The target was a bacterial protein containing a cellulose binding domain. Its site, approached here by a nanobody (VHH), spanned β-strands and neighbouring loops with exposed aromatic and charged side chains.

Target sequence: HMKIELKYKNGRTNVNTDTIYPMFTIVNKGNQKVKLSNIKIRYYYTKEGNASETFWCDYFTKGSSNVIGSFAKLNNDKNNANSYLEISFSDAAGEIGAGESVELSVGFAKNDWSQYNQKNDYSYSSSTTYFSWNKVTLYVSGKLVFGKEP

Starting nanobody: EVQLQASGGGFVQPGGSLRLSCAASGYDVNSKGMGWFRQAPGKEREFVSAIFVIPTDATYYADSVKGRFTISRDNSKNTVYLQMNSLRAEDTATYYCAPLLYGGFSTSESDYAYWGQGTQVTVSS

Backbone model:
Amino acid sequence: HMKIELKYKNGRTNVNTDTIYPMFTIVNKGNQKVKLSNIKIRYYYTKEGNASETFWCDYFTKGSSNVIGSFAKLNNDKNNANSYLEISFSDAAGEIGAGESVELSVGFAKNDWSQYNQKNDYSYSSSTTYFSWNKVTLYVSGKLVFGKEP
Amino acid sequence: EVQLQASGGGFVQPGGSLRLSCAASGYDVNSKGMGWFRQAPGKEREFVSAIFVIPTDATYYADSVKGRFTISRDNSKNTVYLQMNSLRAEDTATYYCAPLLYGGFSTSESDYAYWGQGTQVTVSS
Repeated sequence: HMKIELKYKNGRTNVNTDTIYPMFTIVNKGNQKVKLSNIKIRYYYTKEGNASETFWCDYFTKGSSNVIGSFAKLNNDKNNANSYLEISFSDAAGEIGAGESVELSVGFAKNDWSQYNQKNDYSYSSSTTYFSWNKVTLYVSGKLVFGKEP
Repeated sequence: EVQLQASGGGFVQPGGSLRLSCAASGYDVNSKGMGWFRQAPGKEREFVSAIFVIPTDATYYADSVKGRFTISRDNSKNTVYLQMNSLRAEDTATYYCAPLLYGGFSTSESDYAYWGQGTQVTVSS
């Protein structure tokens, strides 16, 4: 029985922004360890224009160098998203123990410095305090464990 | 504890030059980025220039100062500089430096924190 909660807060709340900056807490509410390398998190947004994007991690409890980001398009624009960031973790990140929480601060930007409009993005919230947010999704070994896809 | 000390202001004639310094403690000027803002009496604080580090090193200037001001850093002194050339009366303001709260690019005051005291620049005949 796996029970993982994903909490979110926004590090860049301005609707028009150069950088989208989602911050997460992953809470293992289950009774077993979970390997971080089996975890993926998705953040859903709308990308305007054709510029490539760069991901970075400013902080992760288990080491920021262990955090990997990749970008993907959704087949259809649904519920105010045409793209997602997928966050994954290297083997060196280790595990989240039963009852353990880990914190993650990441950002991404377009390489041409053009802005996003994040007002209606599926995963957008203006909250600057962590809360349980079901419009971001978490997977363990490919299975959706937390949140609702757009 | 993050503390920023802006210095180097003063009185200068139009066309003159000044170099402002922003010395940081408790914050590595190589970590996320640093910005200069200025506030004239009766006006809102406005963006002047920034040096960004994440995801890549970059410098950026407000249109009103582009070509006249140069931002730079000295990592060994943990200090950011603003070289101001060809100064004009409209450059008169209190100049503030502040670090970005998180990585990325921004010209928005709300994305910077730990505002210290500024340094006064007065451009007058």

All structures and binding effects described here were computed, not measured. Numbering runs sequentially along each chain rather than following an antibody scheme. Each round altered the baseline, the best design up to that point.

Round 1 evaluated L100I with G103Y in CDR3, and the variant was predicted to bind much more loosely than the starting design. Binder L100 had made no lasting contact, whereas the G103 backbone had hydrogen-bonded to target R12 and D58. No reliable pose emerged. Tyrosine may have crowded those bonds, but the substitutions were not separated.

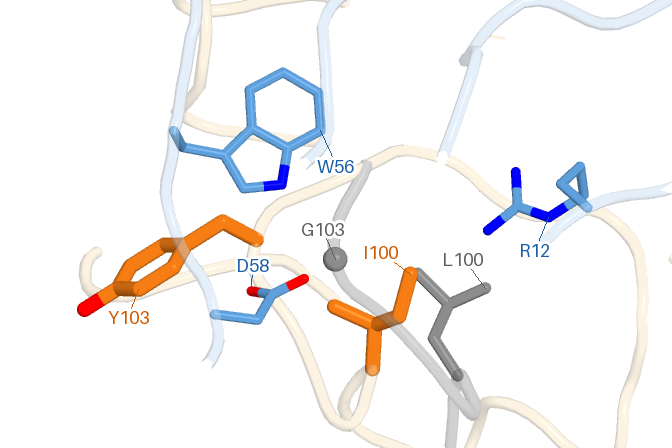
G103Y and L100I near target R12, W56 and D58, with old side chains gray, new ones orange and target residues blue. Here and below, any dashes link polar atoms that lie close in one sampled model; a bond that most other predictions lack is treated as absent in the text.

In round 2, the I54T and F105I variant was predicted to associate far less readily than the baseline. Binder I54 in CDR2 had rested against target W56, and F105 in CDR3 against target D18 and W113. The variant could not be placed confidently. Both substitutions reduced nonpolar surface beside a tryptophan, so either could have been responsible.

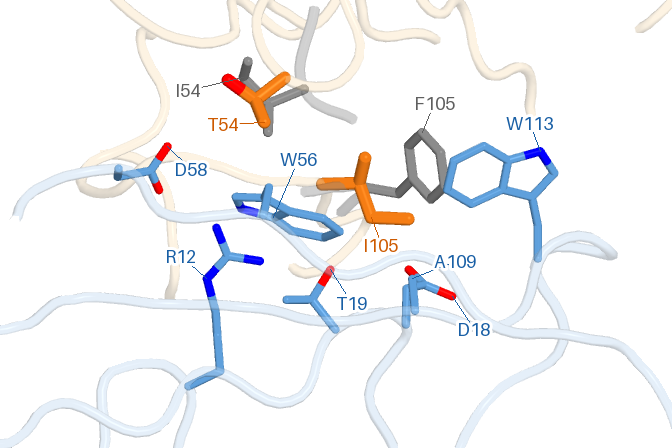
F105I and I54T with target R12, D18, W56 and W113.

Round 3 tried G104N in CDR3, and the computed effect was strongly unfavorable. The glycine had only grazed target T19 and W56, yet asparagine left no dependable pose. The loop may have needed glycine's small size or backbone freedom.

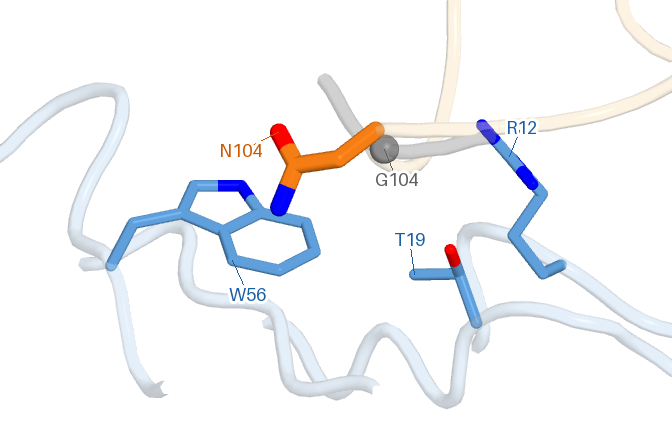
G104N laid onto the earlier pose, beside target R12, T19 and W56.

In round 4, the predicted affinity conferred by Y102R exceeded that of the baseline. The CDR3 tyrosine had lain against target Y21. Arginine kept that contact and added a hydrogen bond to the target G11 backbone, which apparently outweighed both the nearby positive charge of target R12 and the loss of binder G103's bond to that residue. Y102R was carried forward.

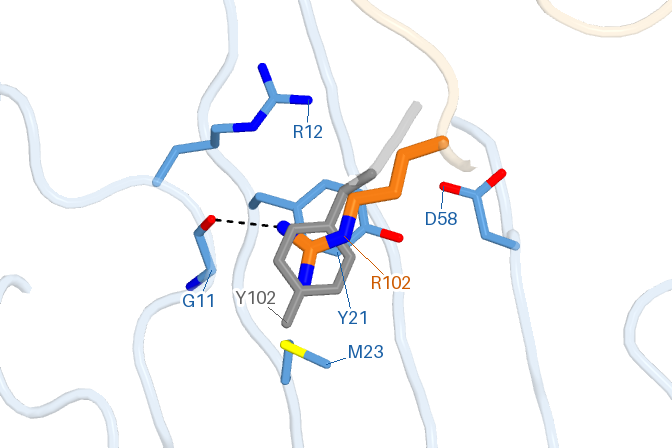
Y102R with target G11, R12, Y21 and D58.

Round 5 compared F105S with the baseline, and the better predicted binder was the baseline, by far. Phenylalanine had covered target D18 and W113 while its backbone bonded to target R12. Serine, probably too short to replace that packing, gave no credible pose.

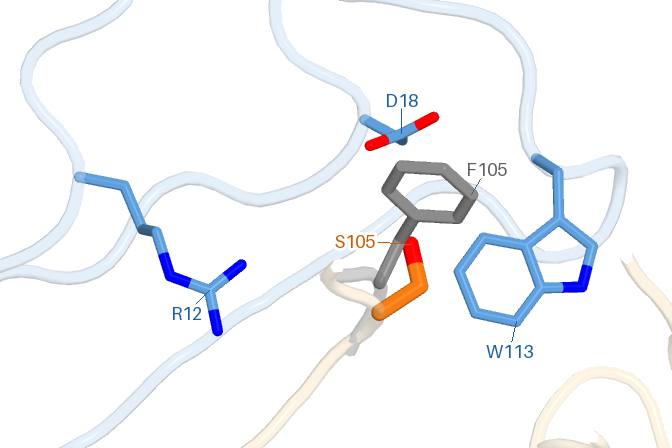
F105S laid onto the earlier pose, beside target R12, D18 and W113.

With G103M in round 6, modelled recognition of the target deteriorated. Methionine kept glycine's backbone bond to target D58 and added packing and a backbone bond with target W56, but the pose shifted. Binder Y60 and F105 gained contacts, while I54 left target W56, P55 left target T54, and K32 lost a salt bridge to target D58. The new contacts apparently did not repay the displacement.

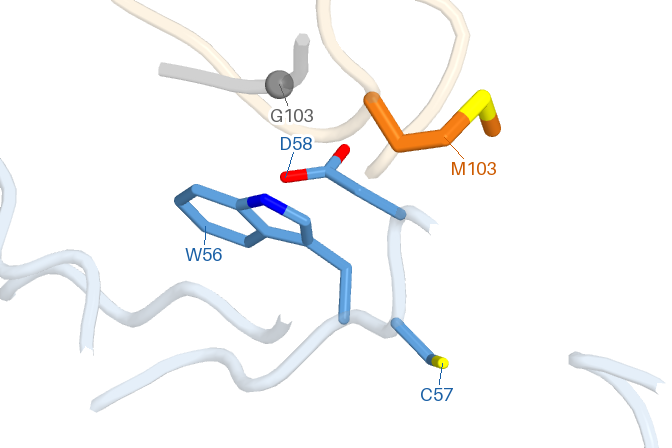
G103M with target W56, C57 and D58.

Round 7 evaluated D57N in CDR2, which gave a tighter predicted binder than the baseline. Aspartate had brushed target W113, and asparagine made no persistent contact. Binder P55 gained packing on target W56, while the salt bridge from binder K32 to target D58 disappeared. These contacts did not clearly explain the gain. D57N joined Y102R in the baseline.

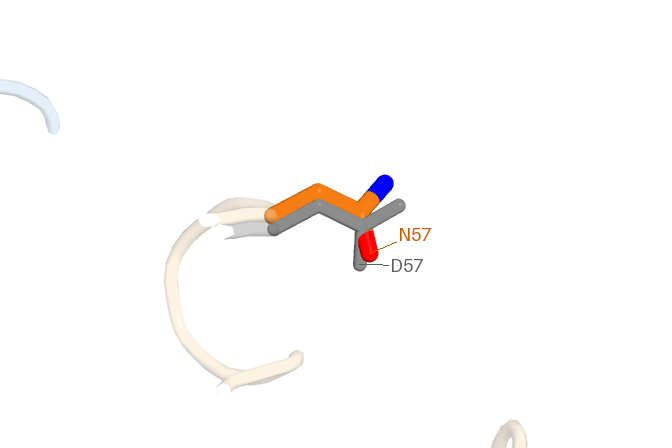
D57N, with no target residue close enough to be drawn.

In round 8, the F105R variant was expected to associate much less readily than the baseline. Phenylalanine had packed against target D18 and W113, with backbone bonds to target R12 and T19. Arginine could in principle pair with that aspartate, but no trustworthy pose was found in this background.

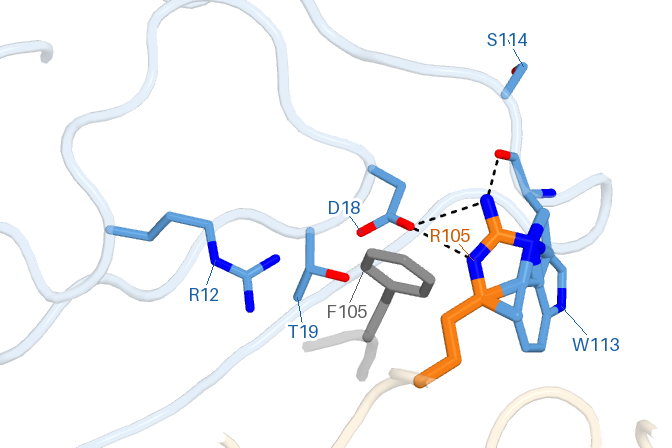
F105R with target R12, D18, T19 and W113.

Round 9 tried P55V in CDR2, with a sharply unfavorable predicted effect. Proline had nestled among target T54, W56, A109, N111 and W113, and valine left the complex without a reliable pose. The ring probably both fitted this patch and held the loop in shape.

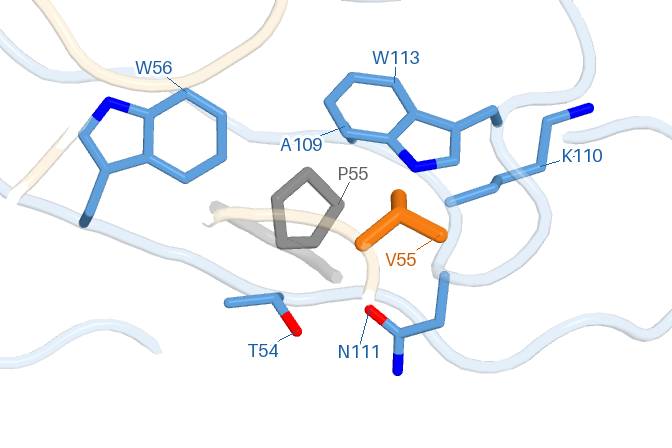
P55V laid onto the earlier pose, among target T54, W56, A109, N111 and W113.

In round 10, the computed affinity with G104V trailed far behind that of the baseline. Glycine had lightly touched target T19, Y21, W56 and W113, and valine could not be placed with confidence. Polar and nonpolar replacements had now fared alike, suggesting a constraint of space or backbone shape.

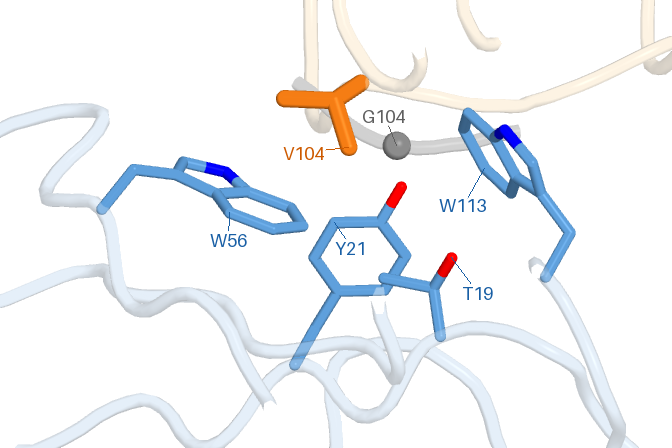
G104V laid onto the earlier pose, among target T19, Y21, W56 and W113.

Round 11 compared the reversion R102Y with the baseline, and the baseline was by far the better predicted binder. Tyrosine retained packing on target Y21 and D58 but lacked arginine's bond to the target G11 backbone. Binder G103 lost a bond to target Y21, and binder D111 its salt bridge to target R12. Binder K32 paired with target D58 again, apparently without compensating.

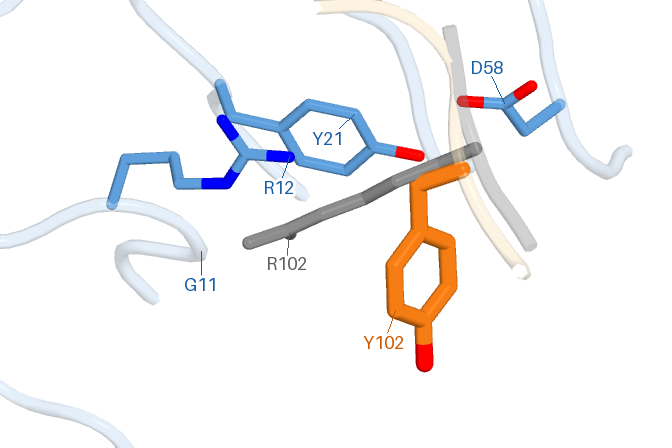
R102Y with target G11, R12, Y21 and D58.

With K32Y and F105R in round 12, predicted recognition deteriorated severely. Binder K32 in CDR1 had been in marginal contact with target D58, and F105 had lain on target D18 and W113. No convincing pose resulted. F105R alone had done the same, so little could be learned about K32Y.

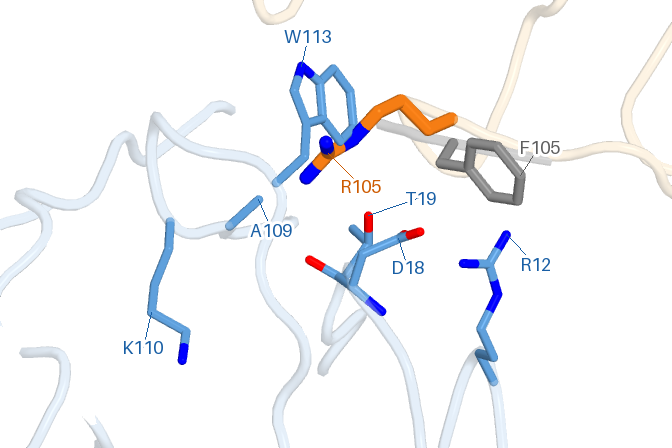
F105R laid onto the earlier pose, beside target R12, D18, T19 and W113.

Round 13 evaluated D111S in CDR3, which gave a far looser predicted binder than the baseline. The aspartate had formed a salt bridge with target R12, and serine yielded no dependable pose. The negative charge may have mattered especially because binder R102 sat close to that target arginine.

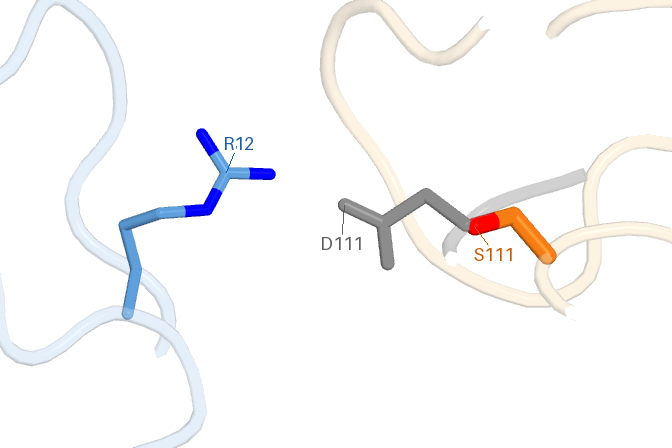
D111S with target R12.

In round 14, the T56S variant was predicted to associate about as readily as the baseline. In CDR2, serine preserved threonine's hydrogen bonds to the target N111 backbone and to target W113. It lost packing on N111 but added a backbone bond to W113, and binder K32 regained its salt bridge to target D58. Threonine's methyl seemed dispensable, but the baseline was kept.

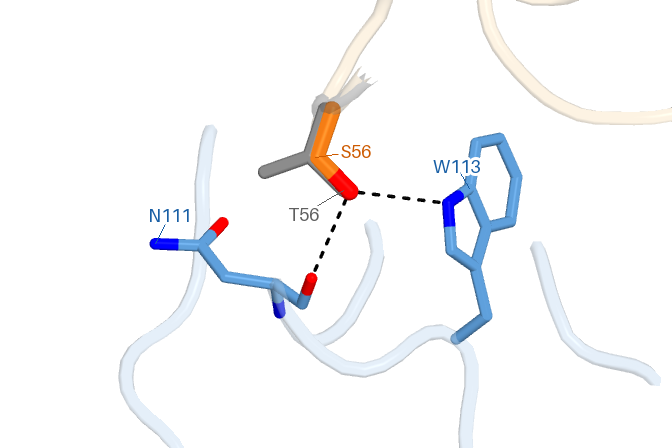
T56S with target N111 and W113.

Round 15 tried P55Q with G104Y, and the modelled effect was heavily unfavorable. Binder P55 had filled the patch between target W56 and W113, and G104 had skimmed both tryptophans. The variant had no credible pose. Each position had already resisted other replacements, so either substitution might have sufficed.

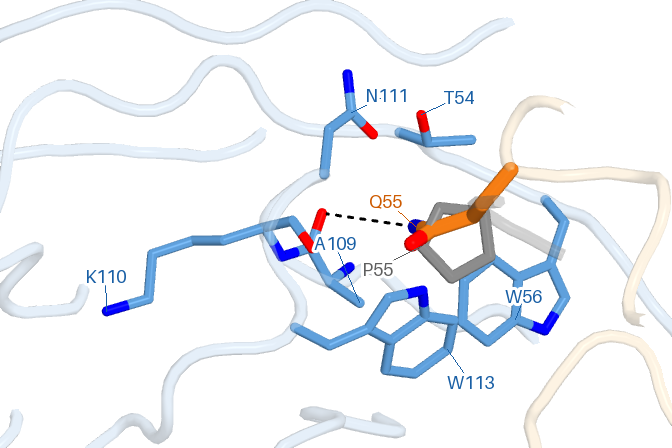
P55Q with target T54, W56, A109, N111 and W113.

In round 16, the predicted affinity conferred by N57P with F105R exceeded that of the baseline. Neither asparagine nor proline at binder position 57 held a steady target contact. Arginine kept phenylalanine's packing on target W113 and backbone bond to target R12, lost the bond to target T19, and formed a salt bridge with target D18. Binder F52 lost its packing on W113, and binder T56 a hydrogen bond to it. Since F105R alone had fared badly, proline may have stiffened CDR2 in a shape that accommodated it, but N57P was never tested alone. Both were kept.

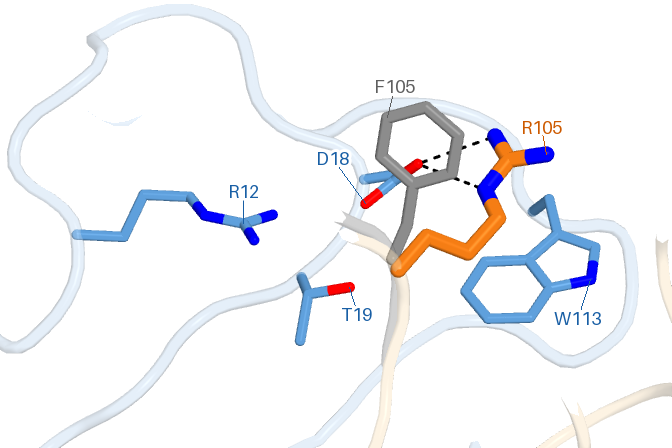
F105R with target R12, D18, T19 and W113.

This variant was the best overall, with a confidently modelled interface and far better predicted binding than the start. It carried D57P, Y102R and F105R.

Final nanobody: EVQLQASGGGFVQPGGSLRLSCAASGYDVNSKGMGWFRQAPGKEREFVSAIFVIPTPATYYADSVKGRFTISRDNSKNTVYLQMNSLRAEDTATYYCAPLLRGGRSTSESDYAYWGQGTQVTVSS

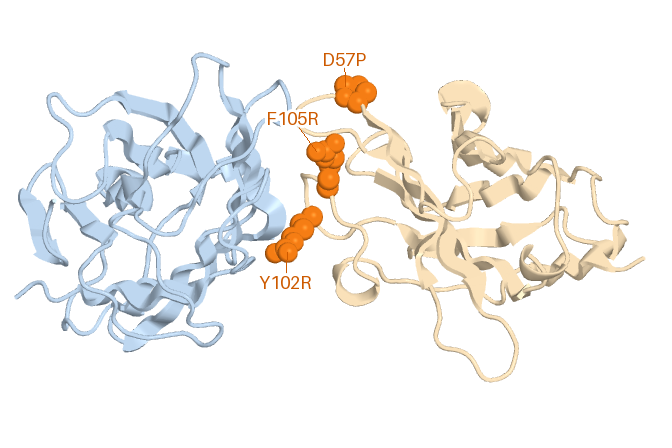
The whole final complex, with the target pale blue, the binder pale orange and side chains that differ from the start as orange spheres.

For this target, the predictions favored a CDR2 that packed around the exposed tryptophans: binder I54 on target W56, P55 between W56 and W113, and A58 on W113. Binder position 56 suited a small hydroxyl side chain, threonine or serine, bonding to the target N111 backbone.

In CDR3, they favored arginine at 102 reaching the target G11 backbone, and glycine at both 103 and 104. Binder position 105 suited a large side chain on target W113, either phenylalanine or, only alongside binder P57, arginine paired with target D18. Binder D111 was worth keeping, although its salt bridge to target R12 was not evident in the final model, whereas the bridge from binder K32 to target D58 did not track the outcomes. The changes to avoid were adding side chains at the two glycines, replacing P55, shrinking residue 105, restoring tyrosine at 102 and removing the acid at 111.